# Fitting an antibody to a precorrin-2 dehydrogenase family protein

The target's only tryptophan sat in a strand within the binding site, between a valine and an aspartate, with helices nearby. The target was a precorrin-2 dehydrogenase/sirohydrochlorin ferrochelatase family protein from Thiomicrorhabdus chilensis, and the binder was an antibody Fv.

Target sequence: MEHLPILVNLKGKHCLVVGGGEEAANKADLLIRAGAILTVIAPHMSEAMRKHLSAGHIVWDIEQFSAEAMSHVPRPCFVVSVAENASINRAVARYCQQHHILVSLLGEREQSNFLFFNED

Starting design: VH: QVQLQESGGGLVNLGGSMTLSCVASGFILNNYRMSWVRQTPEKTLELVAAISAILGVKYYPDTLKGRVTISRDNAKKTLYLQMSSLNFEDTALYYCARDIQERLSLAYWGQGTTVTVSS VL: DIELTQSPPSLPVSLGDQVSISCRSSQSLLDSDGYNYLHWYLQKPGQSPKLVIYKASDRASGVPDRFSGSGSGTDFTLKISRVAAEDLGLYFCSQRVGIFTTFGSGTKLEIK

Predicted structure:
Amino acid sequence: MEHLPILVNLKGKHCLVVGGGEEAANKADLLIRAGAILTVIAPHMSEAMRKHLSAGHIVWDIEQFSAEAMSHVPRPCFVVSVAENASINRAVARYCQQHHILVSLLGEREQSNFLFFNED
Amino acid sequence: QVQLQESGGGLVNLGGSMTLSCVASGFILNNYRMSWVRQTPEKTLELVAAISAILGVKYYPDTLKGRVTISRDNAKKTLYLQMSSLNFEDTALYYCARDIQERLSLAYWGQGTTVTVSS
Amino acid sequence: DIELTQSPPSLPVSLGDQVSISCRSSQSLLDSDGYNYLHWYLQKPGQSPKLVIYKASDRASGVPDRFSGSGSGTDFTLKISRVAAEDLGLYFCSQRVGIFTTFGSGTKLEIK
């Protein structure tokens, strides 16, 4: 079995989303519904992500991801990267690998530590 | 209720140094972009420094780089501004301010602390 | 840096007047998300600045509907339809499209 399906309790757990587009908002919705404390790092947000912000479900850092700056961030248990810039997704992957953090990278099944099960 | 209270101003000699503090309440300090803005005796408003939310990325105008430092301590709910090599142009009323979460505007301002640089 | 040119610098009025304050930017303040990040502040004597209008046209909480903002891109206007005594003070426009916030030079709204 290449992947192990599990049920994870995210209530009160810090999760990080890198990216602010529509797919990032879709992943954020899943994490929010699972009870996560969610931080989003993105220079811009889609309307869907702004709805999560307005509802009080996320903290938005209006920045581009920087691994150097992560030293001041509480360790997230899960990271999801959906940035449009591939170099940003690679930087997130390297950071998570170096710090033993589970990461899901959109469109990069081989480099992801976890996948979202049935998004419907 | 969001509240910001600056302190640490006063009279300082030309070329001196000082640290301003801003105690924040009613919100988690690290969740918001925070700024120091000063108002000169001519009433001009100028950004002095800013610090981004969670990542804590620090921004300084080119004219102030190298002699100002913004920092924060979330446990003490305090934002700091360290200034060195003070000159007469630094005489101003110094405010700390917080953005509205999504709108990138400085919606909350403290009452300010006055810095006077004298010879 | 994005420069904001505010006019007029002083605006003597009678109570009940309708007034307009102009702010012109050296660069477009319309961001890729479709919003103009141009804000208006009022500083009453002895007080800190208070947000009146944000994103060009949205009134801040508690601001009366006699205040309105308009404009897009580089040219923006704050209008006060019936000036009240509590509206007197120093008005600033401000922008936050780029990394650094910048401010206009101010417009003093005062009694003739």

All structures were predicted, and every effect on binding was a computational judgement of the modelled interface, with nothing measured. Antibody residues carry HC for heavy chain or LC for light chain and are numbered sequentially along each; unprefixed residues belong to the target.

At the start, the HC CDR2 loop lay against D61 and E63, HC CDR3 touched L53, and LC CDR1 met R50.

## Trial 1

The first substitution was I to V at HC position 54, in CDR2. The isoleucine touched T39, V59, D61 and V73, with a backbone hydrogen bond to D61.

The variant ranked higher and became the current lead. Valine gave up V59 but kept the rest, while HC Q101 gained contact with W60 and a hydrogen bond to its backbone. The shorter side chain may have let the antibody settle better against the strand.

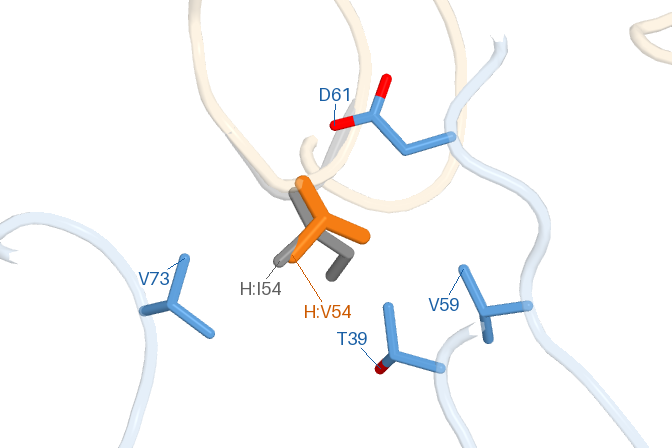
I to V at HC position 54 beside T39, V59, D61 and V73, with the old side chain gray, the new one orange and target residues blue. These views use one predicted model apiece and draw its polar contacts as dashes; the discussion ignores those that don't recur across predictions.

## Trial 2

Next came L to F at HC position 55. The leucine lay against I41, D61, E63 and A69, its backbone bonded to D61.

This was predicted to be severely damaging. No reliable binding pose emerged, so crowding by the rigid ring was only a possible explanation.

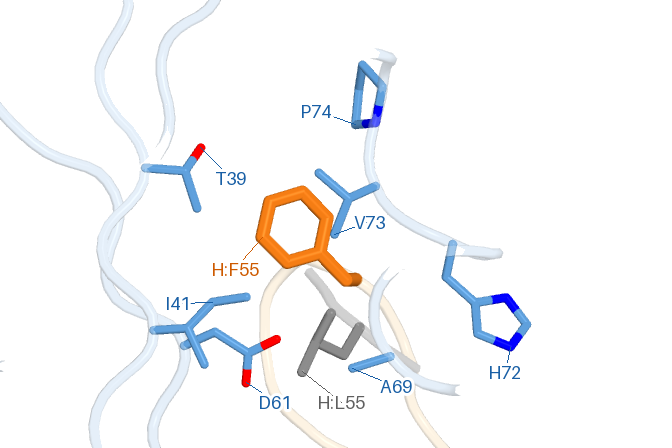
L to F at HC position 55, near I41, D61, A69 and V73.

## Trial 3

This trial paired N to R at HC position 30, in CDR1, with Q to M at HC position 101, in CDR3. The asparagine had no consistent partner; the glutamine touched W60 and hydrogen-bonded to its backbone.

The modelled interaction got weaker. HC R30 reached P74, HC M101 lay against L53, and HC V54 lost its packing on D61. Methionine's side chain could not replace the bond to W60, a plausible cost, though neither substitution was isolated.

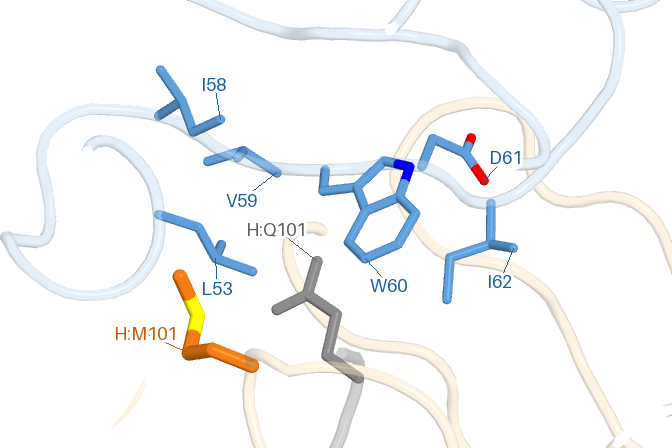
Q to M at HC position 101, with L53, W60 and I62.

## Trial 4

The substitution was V to K at HC position 57, where valine rested against E63.

It was predicted to be tolerated, ranking about level with the current lead, which stayed in place. Lysine added a salt bridge to E63 and a hydrogen bond to the Q64 backbone. The cost of desolvating and ordering a flexible, charged side chain may have cancelled those gains.

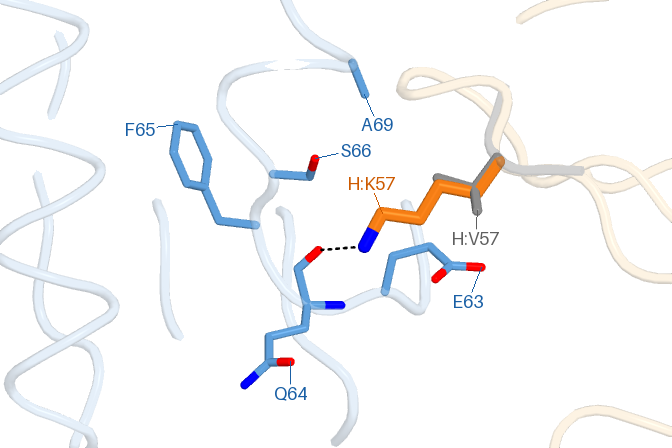
V to K at HC position 57, beside E63, Q64 and A69.

## Trial 5

Three HC substitutions came together: A to Y at position 53, V to H at position 54 and E to D at position 102. The alanine and valine touched D61 and made backbone bonds to it, with valine also meeting T39 and V73. The glutamate touched L53 and made a backbone bond to R50.

The variant ranked far lower and could not be placed confidently on the target. Bulky rings may not have fitted beside D61, but the blame could not be apportioned.

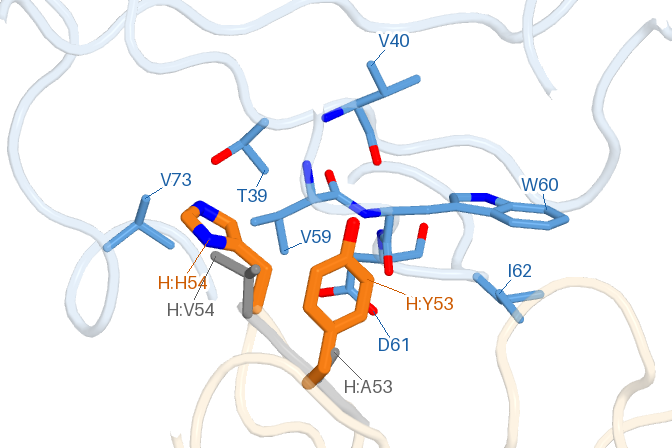
V to H at HC position 54 and A to Y at HC position 53, laid onto the earlier pose near T39, D61 and V73.

## Trial 6

Here V to I at HC position 54 joined L to F at HC position 104 and D to V at LC position 33. The valine contacted T39, D61 and V73, the leucine touched I62, and the aspartate formed a salt bridge with R50.

This design was predicted to bind more weakly. HC I54 regained V59 and HC F104 added W60, but LC V33 only grazed M45 and E47. LC D31 took over the R50 bridge and lost its bond to H44. Reversing the first substitution probably contributed, as perhaps did removing an acid near R50.

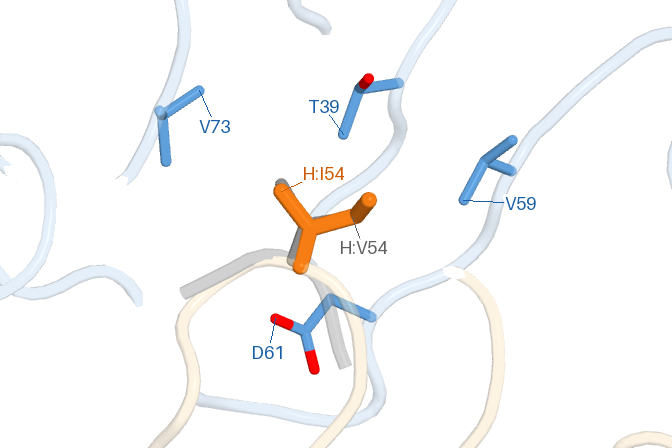
V to I at HC position 54, among T39, V59, D61 and V73.

## Trial 7

The substitutions were G to A at HC position 56, E to V at HC position 102 and S to R at LC position 32. The glycine brushed D61 and the serine brushed H44, while the glutamate had its L53 contact and backbone bond to R50.

Predicted to bind more tightly, this variant became the current lead. HC A56 met H72, HC V102 added packing against R50, and LC R32 lay on H44 while forming a salt bridge with E84. HC S52 gained a hydrogen bond to D61, although HC V54 stopped packing there. Added nonpolar contact and the new charge pair could each have helped.

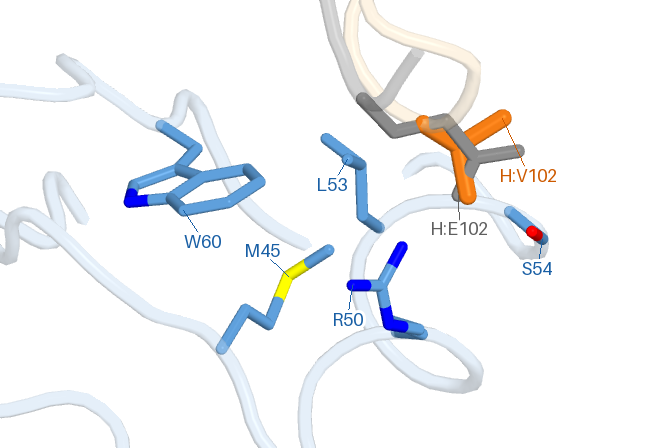
E to V at HC position 102, with R50, L53 and W60.

## Trial 8

N to L at HC position 31 accompanied D to E at LC position 33. The asparagine touched V59, and the aspartate paired with R50.

The modelled interaction got much weaker. HC L31 still touched V59, but LC E33 lost the bridge and only skimmed M45 and S46, while HC V54 lost T39. The acid's reach may have mattered as well as its charge, though the leucine could also have been responsible.

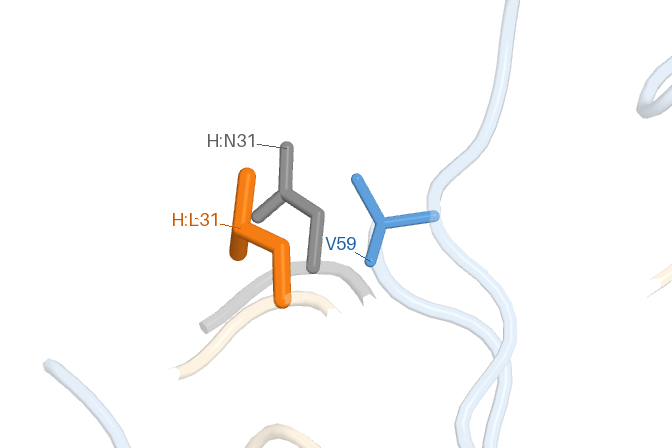
N to L at HC position 31, next to V59.

## Trial 9

L to F at HC position 55 was tried again, now on the updated lead. Leucine still contacted I41, D61, E63 and A69.

The variant ranked lower. This time a pose emerged, with the ring reaching F65, M70 and V73 but leaving E63, and HC V102 losing its backbone bond to R50. Accommodating phenylalanine apparently disturbed the fit elsewhere.

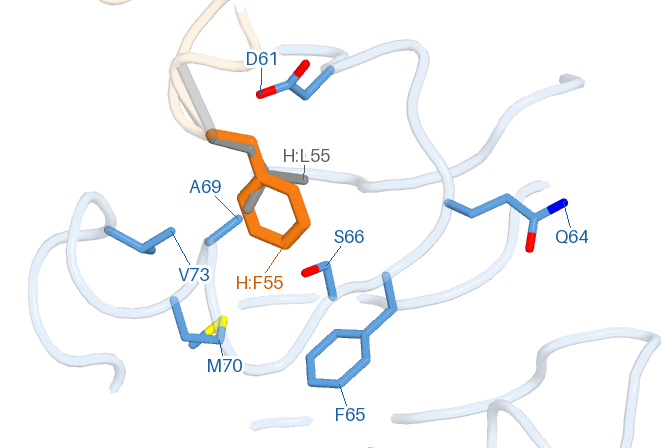
L to F at HC position 55, near D61, F65, M70 and V73.

## Trial 10

This trial combined A to L at HC position 53, L to P at HC position 55 and D to N at LC position 33. Both original HC residues touched D61 and made backbone bonds to it, the leucine also meeting I41, E63 and A69. The aspartate bridged to R50.

The combination was predicted to be very damaging, and it gave no dependable pose. Proline's missing backbone NH, extra bulk beside D61 and the lost charge were all plausible causes.

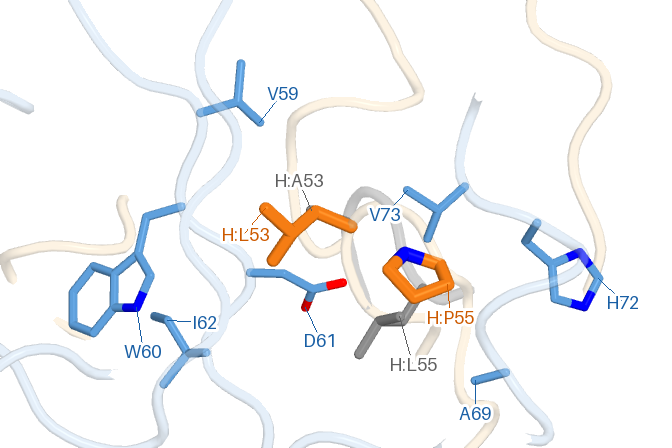
L to P at HC position 55 and A to L at HC position 53, laid onto the earlier pose near W60, D61 and A69.

## Trial 11

V to P at HC position 54 was tested alone. Valine touched T39 and V73 and bonded to D61 through its backbone.

Predicted binding became far weaker, with no convincing placement. Since proline is close to valine in size, the likely problem was its constrained backbone, which cannot donate a hydrogen bond.

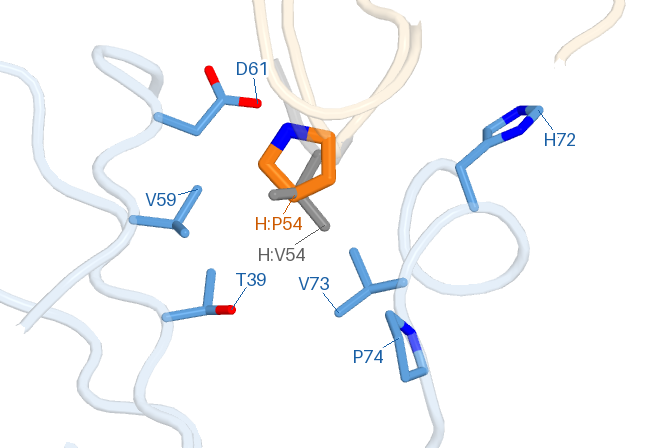
V to P at HC position 54, beside T39, D61 and V73.

## Trial 12

HC CDR2 received S to K at position 52, V to G at position 54 and V to R at position 57. HC S52 and HC V54 hydrogen-bonded to D61, the latter also touching T39 and V73. HC S52 and HC V57 both lay against E63.

This design ranked much lower, and its pose was unresolved. Despite the acidic surface, lysine may have been too long for serine's place, or glycine may have loosened the loop.

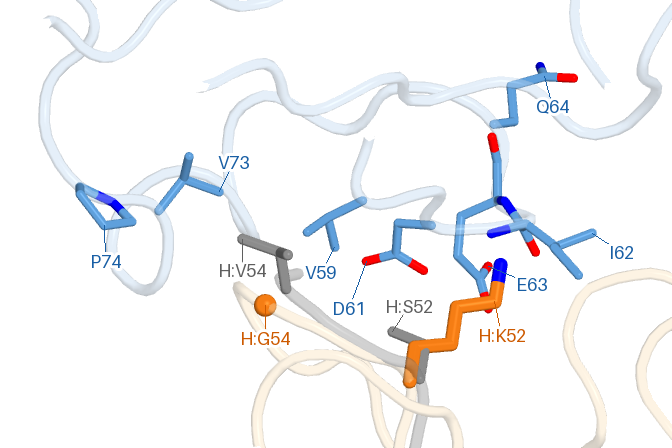
V to G at HC position 54 and S to K at HC position 52, laid onto the earlier pose near D61, E63 and V73.

## Trial 13

N to R at HC position 30 returned, alongside V to I at HC position 57. The asparagine lacked a steady contact, and the valine touched E63.

The pair was predicted to be advantageous and was carried into the current lead. HC I57 kept E63 and reached A69, whereas HC R30 found no stable partner. Extra packing was the visible explanation, but longer-range attraction between arginine and the acidic site could not be excluded.

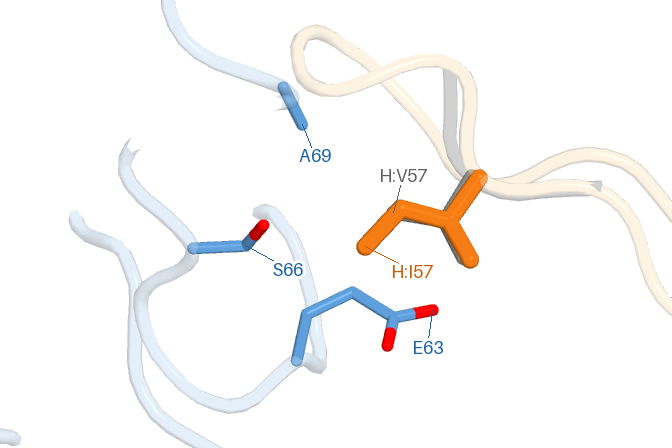
V to I at HC position 57, with E63, S66 and A69.

## Trial 14

The substitution was R to Y at HC position 33, in CDR1, where arginine formed a salt bridge with E63.

The variant was predicted to bind far more weakly. Tyrosine touched and hydrogen-bonded to I62 and E63, and HC R103 gained bonds to P43 and H44. However, HC Q101 lost its bond to W60 and HC V102 its bond to R50. The new contacts seemingly could not repay the lost charge pair and the rearranged CDR3 contacts.

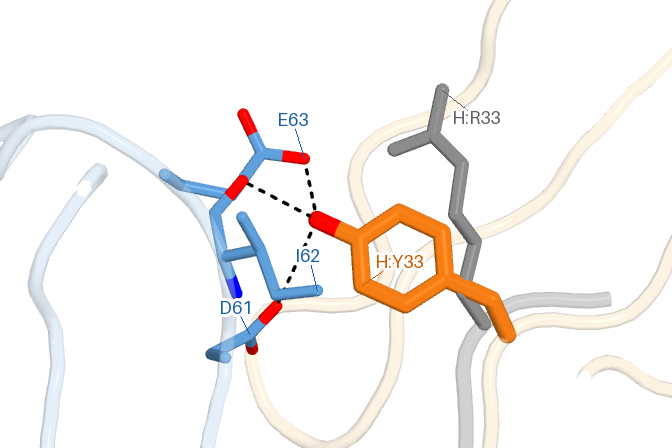
R to Y at HC position 33, beside D61, I62 and E63.

## The resulting design and its lessons

The best design came from trial 13 and ranked far higher than the start, with a moderately confident predicted interface. Its HC carried N to R at position 30, I to V at position 54, G to A at position 56, V to I at position 57 and E to V at position 102. Its LC carried S to R at position 32.

Final design: VH: QVQLQESGGGLVNLGGSMTLSCVASGFILRNYRMSWVRQTPEKTLELVAAISAVLAIKYYPDTLKGRVTISRDNAKKTLYLQMSSLNFEDTALYYCARDIQVRLSLAYWGQGTTVTVSS VL: DIELTQSPPSLPVSLGDQVSISCRSSQSLLDRDGYNYLHWYLQKPGQSPKLVIYKASDRASGVPDRFSGSGSGTDFTLKISRVAAEDLGLYFCSQRVGIFTTFGSGTKLEIK

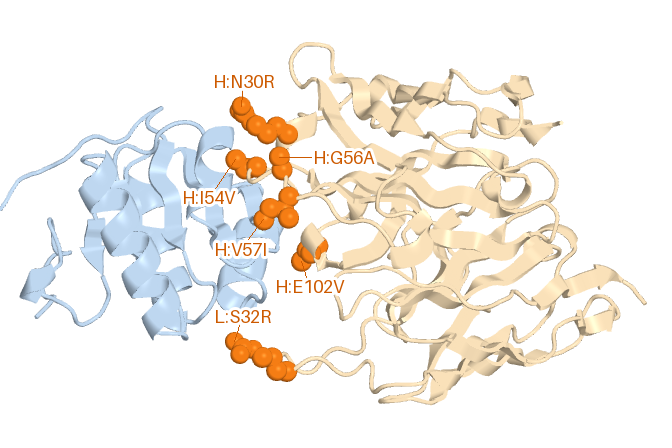
The whole final complex, with the target pale blue, the antibody pale orange and side chains that differ from the start as orange spheres.

The predictions favored an HC CDR2 whose backbone bonded to D61 at positions 53 to 55, with alanine, valine and leucine there. Around that core they favored HC R33 paired with E63 and, less certainly, LC D33 paired with R50 and HC Q101 bonded to W60. Modest nonpolar side chains at HC positions 56, 57 and 102, and LC R32 facing E84, were favored only as parts of combinations.

The predictions argued against proline at HC position 54, phenylalanine at HC position 55 and tyrosine at HC position 33. Combinations that enlarged HC positions 52 or 53, or replaced LC D33, also ranked lower. Overall, they favored small adjustments in packing that preserved the existing backbone bonds and salt bridges.